Nanobody design against an AraC family transcriptional regulator from Cupriavidus

The nanobody covers a patch of strands and loops on this Cupriavidus AraC family regulator, where aromatic side chains lie beside exposed backbone, an aspartate and an arginine. All structures and binding outcomes described here are computed, and none is measured.

Target sequence: MTEPPARAILYIHTVSGYCPMPLYQSDSILLEAYYFGDDSESLRLPCGSVCVGAGAILVDGIEPRQLQALRWTPDFLSFDAQGTRHRYPVSRPALVGPGQARFALL

Starting nanobody: EVQLVESGGGLVQPGGSLTLSCAASGSTFIIFLMAWYRQAPGKKRELVAGIFLDGRTEYADSVKGRFTISRDNAKNSVYLQMNSLRAEDTAVYYCAVKLLNEPEYYHWGQGTLVTVSS

Predicted starting complex, target first:
Amino acid sequence: MTEPPARAILYIHTVSGYCPMPLYQSDSILLEAYYFGDDSESLRLPCGSVCVGAGAILVDGIEPRQLQALRWTPDFLSFDAQGTRHRYPVSRPALVGPGQARFALL
Amino acid sequence: EVQLVESGGGLVQPGGSLTLSCAASGSTFIIFLMAWYRQAPGKKRELVAGIFLDGRTEYADSVKGRFTISRDNAKNSVYLQMNSLRAEDTAVYYCAVKLLNEPEYYHWGQGTLVTVSS
Repeated sequence: MTEPPARAILYIHTVSGYCPMPLYQSDSILLEAYYFGDDSESLRLPCGSVCVGAGAILVDGIEPRQLQALRWTPDFLSFDAQGTRHRYPVSRPALVGPGQARFALL
Repeated sequence: EVQLVESGGGLVQPGGSLTLSCAASGSTFIIFLMAWYRQAPGKKRELVAGIFLDGRTEYADSVKGRFTISRDNAKNSVYLQMNSLRAEDTAVYYCAVKLLNEPEYYHWGQGTLVTVSS
């Protein structure tokens, strides 16, 4: 009966380009790393939106200094959107435009 | 529930070699990282070598250059090639894994004894 909202067709312009789909509105991402011992790392970064592509996640609204200060490689990226927690295995973040970061999907 | 079976332990003379194997079985899972730990009598359990899903490895300083960890994802197996063995390598060696969907927790094997003695 119900179809997905019309925004499923909508392309959102970002600073570095278009996000084909899906695009999520989220206030922050959580980055996590897990190691061989009992230690782990996490860092929550404010953001404006998260675009989940076929091979990468694009996050807009990131303060570049916060990402550049990261001293460890994230293994997971999570965010809350549409009442659901989304979690993806990721690697190698890169800044790809003003306030935009790309995380390679594993 | 994942089950881990270690093999390859035994008695070996100093300077010798052994290959430890660990096979993971059970329900469908993806192993995020695999590691070998060891514990000698009266000592704390310590990481020997580990390998991530993406191939990054770590080694204890005491085994660098002598031990090599590898994984075969198709067989859900991890191996530890131990060369130039020394008496201080004598320990029970444990296989351990963290699963992708629960990377916070290790699943442990039962251990296999390695004795390096003349």

Numbering is sequential along each chain and follows no antibody scheme. At the start, target Phe36 is surrounded by binder Leu33, Leu47, Phe52, Glu58 and Tyr106, while binder Tyr37, Lys98 and Tyr106 hydrogen-bond to the backbone of its loop. Nearby, CDR1 and CDR3 cover target Tyr34 and Phe76, and binder Arg56 forms a salt bridge with target Asp75. Each step is compared with the parent, the best design so far.

1. With R56W+E58K+P103D+Y106F, predicted binding is much weaker. The swaps remove the arginine paired with target Asp75 and the proline resting on target Tyr34, Phe76 and Arg87, and alter two neighbours of target Phe36. The variant cannot be placed reliably on the target, and no single swap can be blamed.

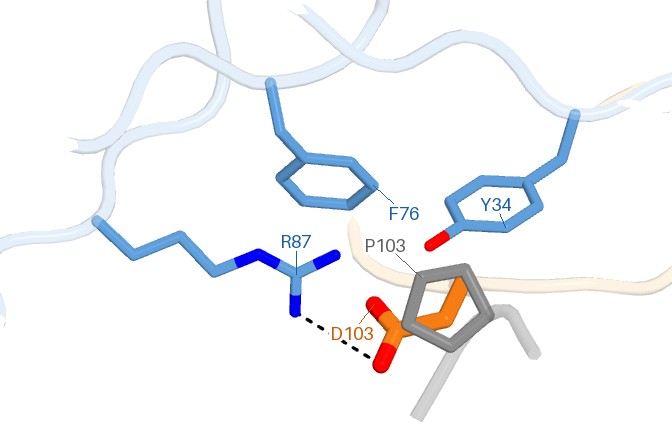
P103D beside target Tyr34, Phe76 and Arg87, with the old side chain gray, the new one orange and target residues blue. The close-ups each come from a single predicted structure, whose polar contacts are dashed; the text follows the consensus of the predictions, so the two can differ.

2. The F32R+A35V+E58L+E104F variant is predicted to bind far more weakly. In the parent, binder Phe32 lies against target Tyr34, Asp75 and Phe76, and binder Glu104 also meets that tyrosine. Arginine may suit this largely aromatic patch poorly, but the swaps are not separated and the new contacts are uncertain.

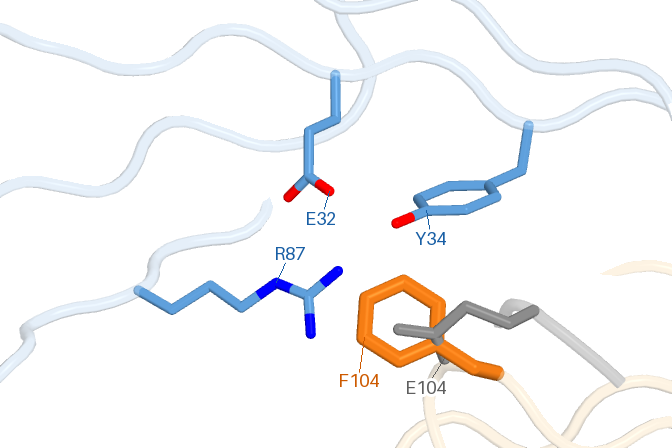
E104F, laid onto the parent's pose, with target Glu32, Tyr34 and Arg87.

3. F32Y leaves predicted binding about the same. The CDR1 ring keeps its packing and adds hydrogen bonds to target Asp75 and the backbone of target Tyr34. These may only repay the cost of taking the hydroxyl out of water. The starting design remains the parent.

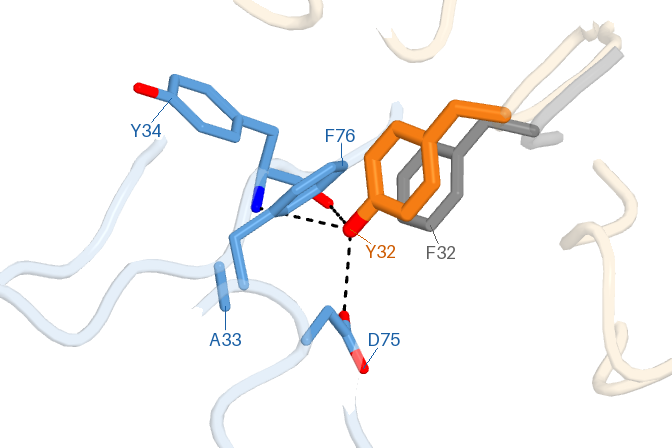
F32Y with target Ala33, Tyr34, Asp75 and Phe76.

4. P103Y makes predicted binding much weaker. The CDR3 proline fits against target Tyr34, Phe76 and Arg87, whereas the tyrosine variant has no dependable modelled position. A bulky ring may not fit here, or the loop may lose a shape that proline supports.

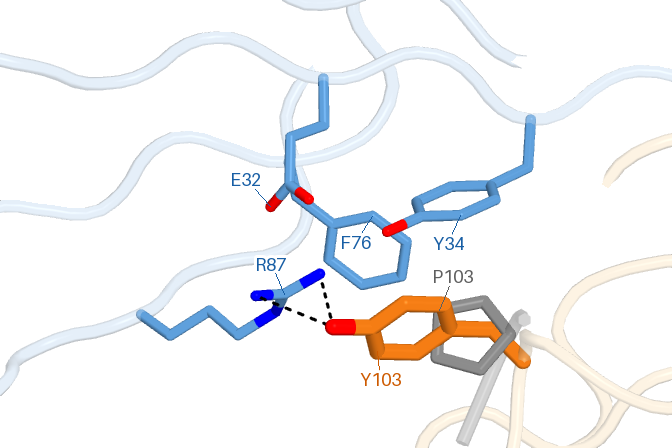
P103Y with target Glu32, Tyr34, Phe76 and Arg87.

5. For F32D+F52Y+E104L+Y106R, predicted binding is far weaker. Charged side chains replace binder Phe32 and Tyr106, which cover target Phe76 and Phe36 respectively. Lost aromatic packing is a plausible cause, though the modelled complex is too uncertain to show it and the other swaps may contribute.

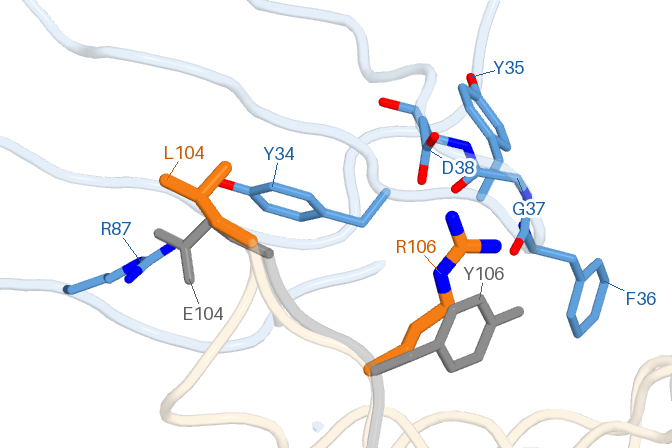
Y106R+E104L, laid onto the parent's pose, with target Tyr34, Tyr35, Phe36, Gly37, Asp38 and Arg87.

6. The F52K variant is predicted to bind much more tightly and becomes the parent. The CDR2 phenylalanine contacts only target Phe36. Lysine keeps that contact, forms a salt bridge with target Asp75 and hydrogen-bonds to the backbone of target Tyr34. Its hydrocarbon stem and charged tip seem well matched to a spot where ring and acid adjoin. Elsewhere, binder Leu53, Asp54 and Arg56 gain contacts with target Leu106, Ser91 and Thr73 respectively, while binder Pro103 loses its packing against target Arg87.

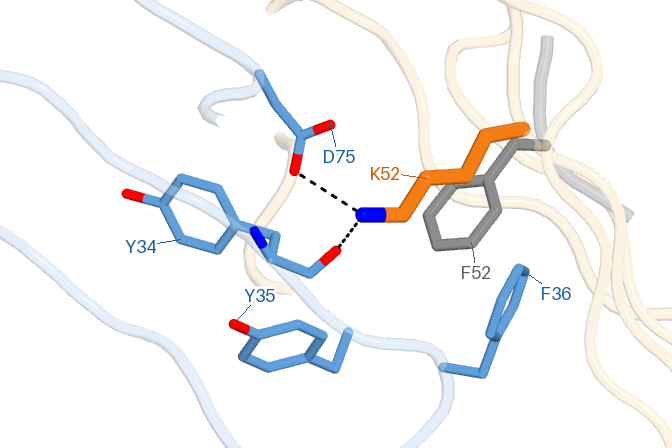
F52K with target Tyr34, Tyr35, Phe36 and Asp75.

7. With I30R+M34I, predicted binding is stronger, and both CDR1 swaps carry forward. Binder Ile30 has no consistent partner, while its replacement grazes target Pro89 and Leu106. Binder position 34 only brushes target Phe36 before and after. Such faint contacts do not explain the gain.

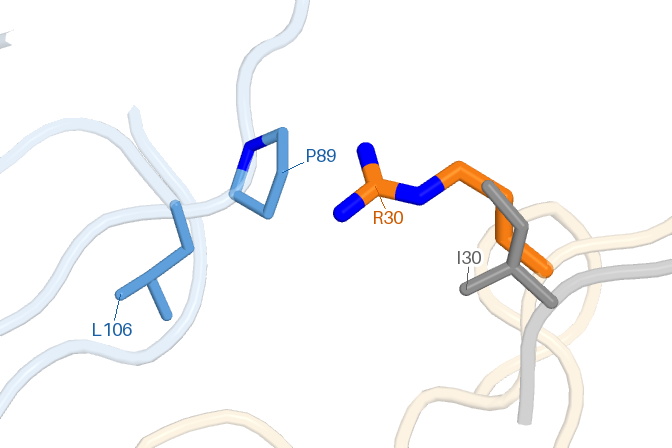
I30R with target Pro89 and Leu106.

8. After E104W, predicted binding is essentially unchanged, and the parent stays. Tryptophan lies against target Tyr34 as glutamate does, and the backbone of binder Leu100 gains a hydrogen bond to target Arg87. Extra aromatic surface at this CDR3 position appears to offer little.

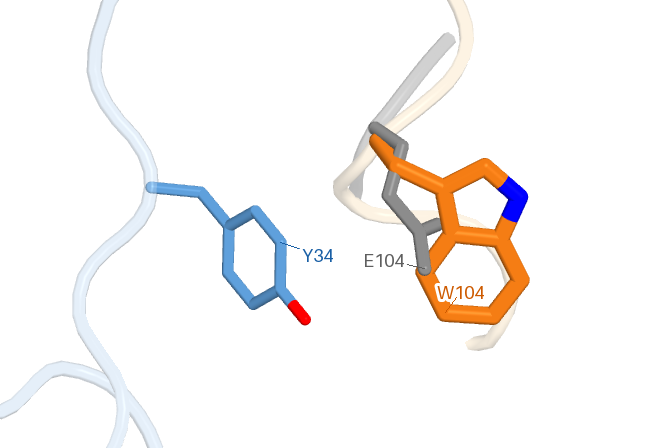
E104W with target Tyr34.

9. The R56N+P103Q variant is predicted to bind more weakly. Binder Asn56 only skims target Phe36, giving up arginine's salt bridge to target Asp75 and contact with target Thr73. Binder Asp54 now sits close to that aspartate, where like charges may repel, and packing against target Ser91 is lost. Binder Gln103 still covers target Tyr34 and Phe76 and hydrogen-bonds to target Arg87, though binder Glu104 leaves the tyrosine. The contacts point toward R56N, but it is not tested alone.

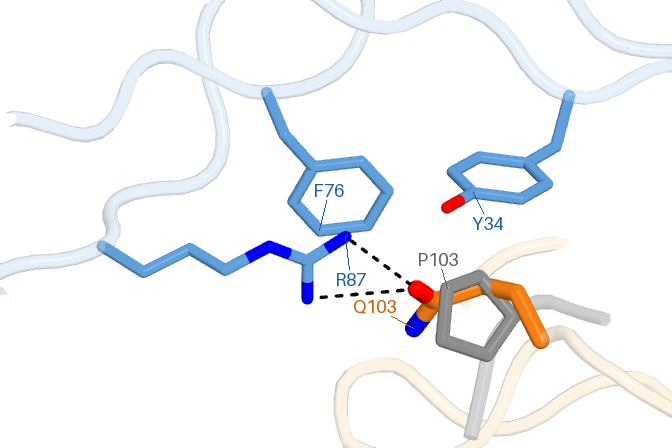
P103Q with target Tyr34, Phe76 and Arg87.

10. Predicted binding is weaker with D54H. The CDR2 histidine still touches target Leu106 but exchanges aspartate's hydrogen bond with target Ser91 for one with target Asp75. Binder Arg56 meanwhile loses both its salt bridge and its contact with target Thr73, suggesting that histidine displaces a more useful partner.

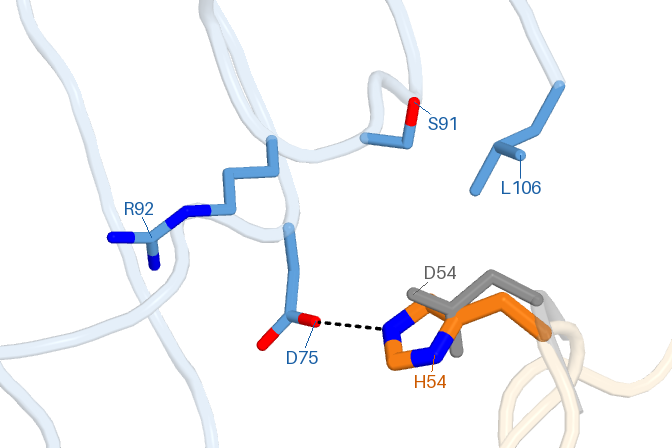
D54H with target Asp75, Ser91, Arg92 and Leu106.

11. A35G+I51V gives weaker predicted binding. Binder Ala35 and Ile51 have only marginal contact with target Phe36, which valine retains and glycine loses. The contacts explain little; smaller side chains may support the binding loops less well.

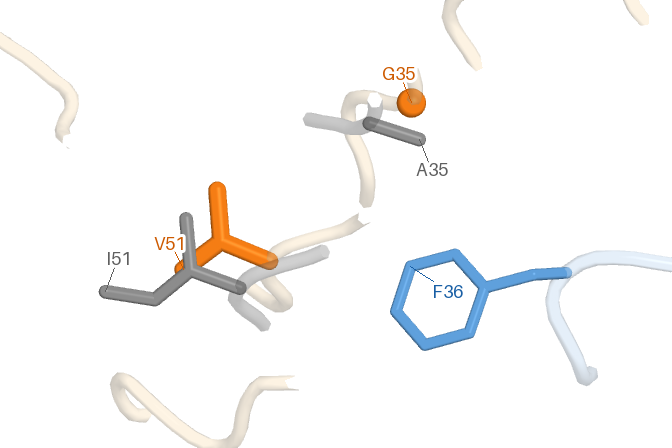
A35G+I51V with target Phe36.

12. With F32L+L33I+I34M+L100V, the design is predicted to bind more tightly and becomes the parent. Binder Leu32 keeps target Asp75 and Phe76 but releases target Tyr34, and binder Ile33 stays against target Phe36. Binder Val100 holds target Phe76 but no longer reaches target Pro89. The restored binder Met34 makes no steady contact, while binder Arg30 gains a hydrogen bond to the backbone of target Leu106. Smaller hydrophobic side chains may let the loops settle better, but the credit belongs to the set.

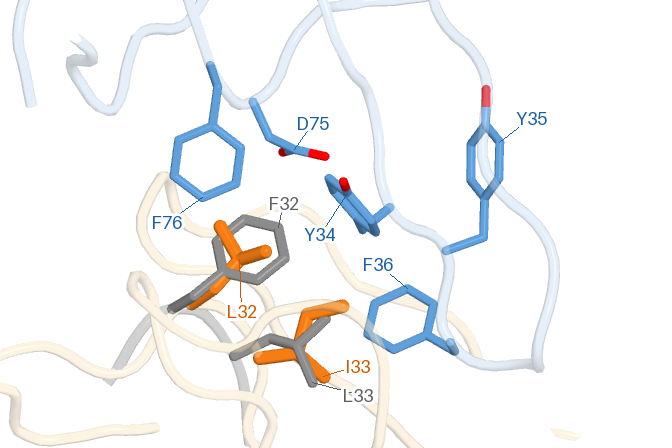
F32L+L33I with target Tyr34, Tyr35, Phe36, Asp75 and Phe76.

13. K52I makes predicted binding much weaker. Isoleucine retains contact with target Phe36 but cannot make the salt bridge to target Asp75 or the hydrogen bond to target Tyr34. Together with step 6, this suggests that lysine's charged tip supplies what hydrophobic packing alone cannot.

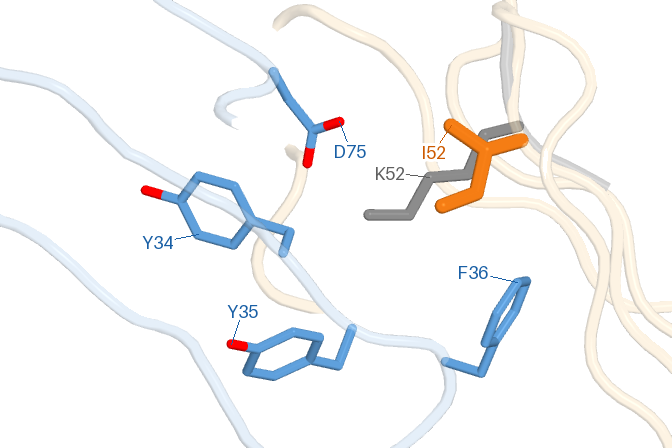
K52I with target Tyr34, Tyr35, Phe36 and Asp75.

14. The I33D+T57A variant is predicted to bind more weakly. Binder Asp33 still meets target Phe36, but a carboxylate against that ring is probably costly to bury. Binder position 57 loses its light touch on the same ring, and binder Lys52 loses packing against target Asp75. Neither swap is isolated.

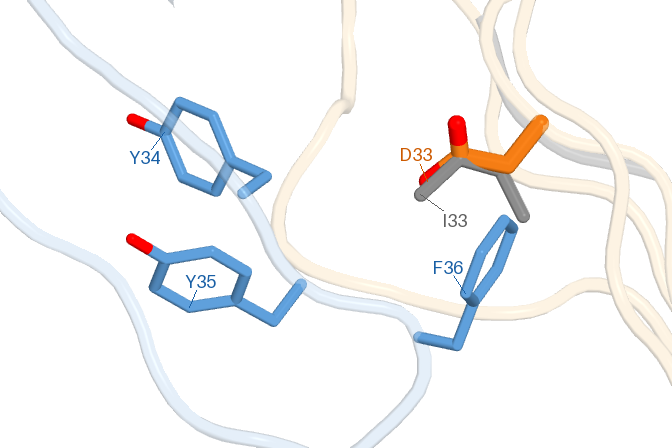
I33D with target Tyr34, Tyr35 and Phe36.

15. With R30N+Y106L, predicted binding is weaker. Binder Asn30 lacks arginine's hydrogen bond to the target's terminal Leu106. In CDR3, the new leucine hardly reaches target Phe36, where tyrosine provides both packing and a backbone hydrogen bond. Binder Lys52 also slips off that ring. Either swap could account for the decline.

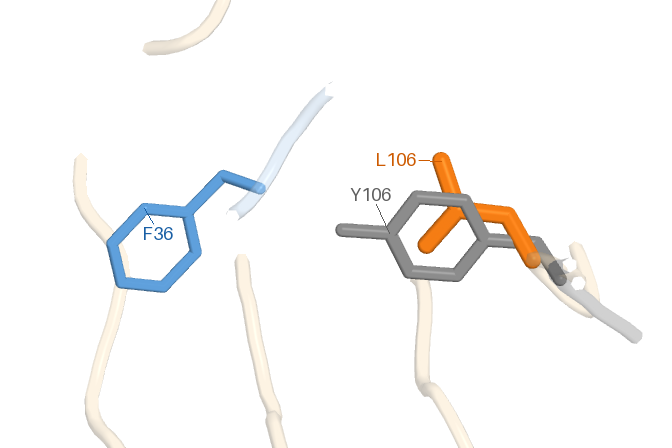
Y106L with target Phe36.

16. E58D+P103E leaves predicted binding about level and is not carried forward. Binder Asp58 still meets target Phe36. Binder Glu103 keeps proline's contacts with target Tyr34 and Phe76 and adds a salt bridge to target Arg87, which also gains a hydrogen bond from binder Asn101. Binder Leu32 picks up target Tyr34. These additions bring no net benefit, perhaps being offset by desolvation or a looser loop.

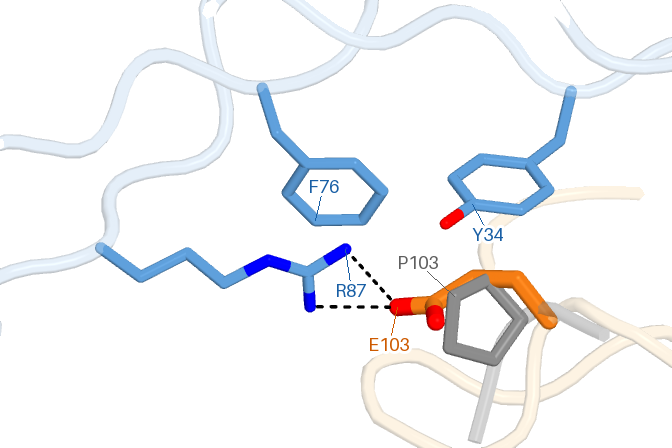
P103E with target Tyr34, Phe76 and Arg87.

The best design comes from step 12. It differs from the start by I30R+F32L+L33I+F52K+L100V and is predicted to bind much more tightly, with a confidently modelled interface.

Final nanobody: EVQLVESGGGLVQPGGSLTLSCAASGSTFRILIMAWYRQAPGKKRELVAGIKLDGRTEYADSVKGRFTISRDNAKNSVYLQMNSLRAEDTAVYYCAVKLVNEPEYYHWGQGTLVTVSS

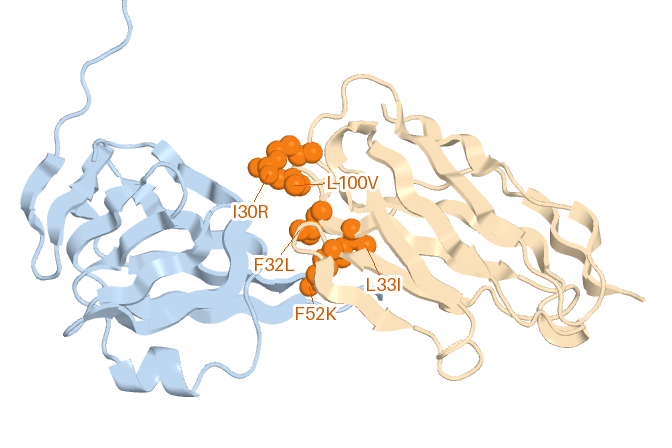
The final complex, with the target pale blue, the binder pale orange and side chains that differ from the start as orange spheres.

The predictions favor a binder that encloses target Phe36 and offers positive charge to target Asp75. The clearest preference is lysine at binder position 52, which serves both. Binder Arg56 supplies another salt bridge, and aspartate is favored over histidine at position 54, facing target Ser91. Around target Phe36, the favored design keeps hydrophobic binder Ile33 and Leu47, aromatic Tyr106 and Glu58, with binder Tyr37, Lys98 and Tyr106 hydrogen-bonding to the loop's backbone.

Over target Phe76, the predictions favor compact nonpolar binder residues, Leu32, Val100 and Pro103, with binder Arg30 reaching the target's end, although the evidence for positions 30, 32 and 100 comes from combined swaps. They argue against a purely hydrophobic residue at binder position 52 and tyrosine at 103, and less directly against charge at 32 or 33 and the loss of binder Arg56 or Tyr106. Extra polar contacts with target Arg87 bring no predicted advantage in the variants tried.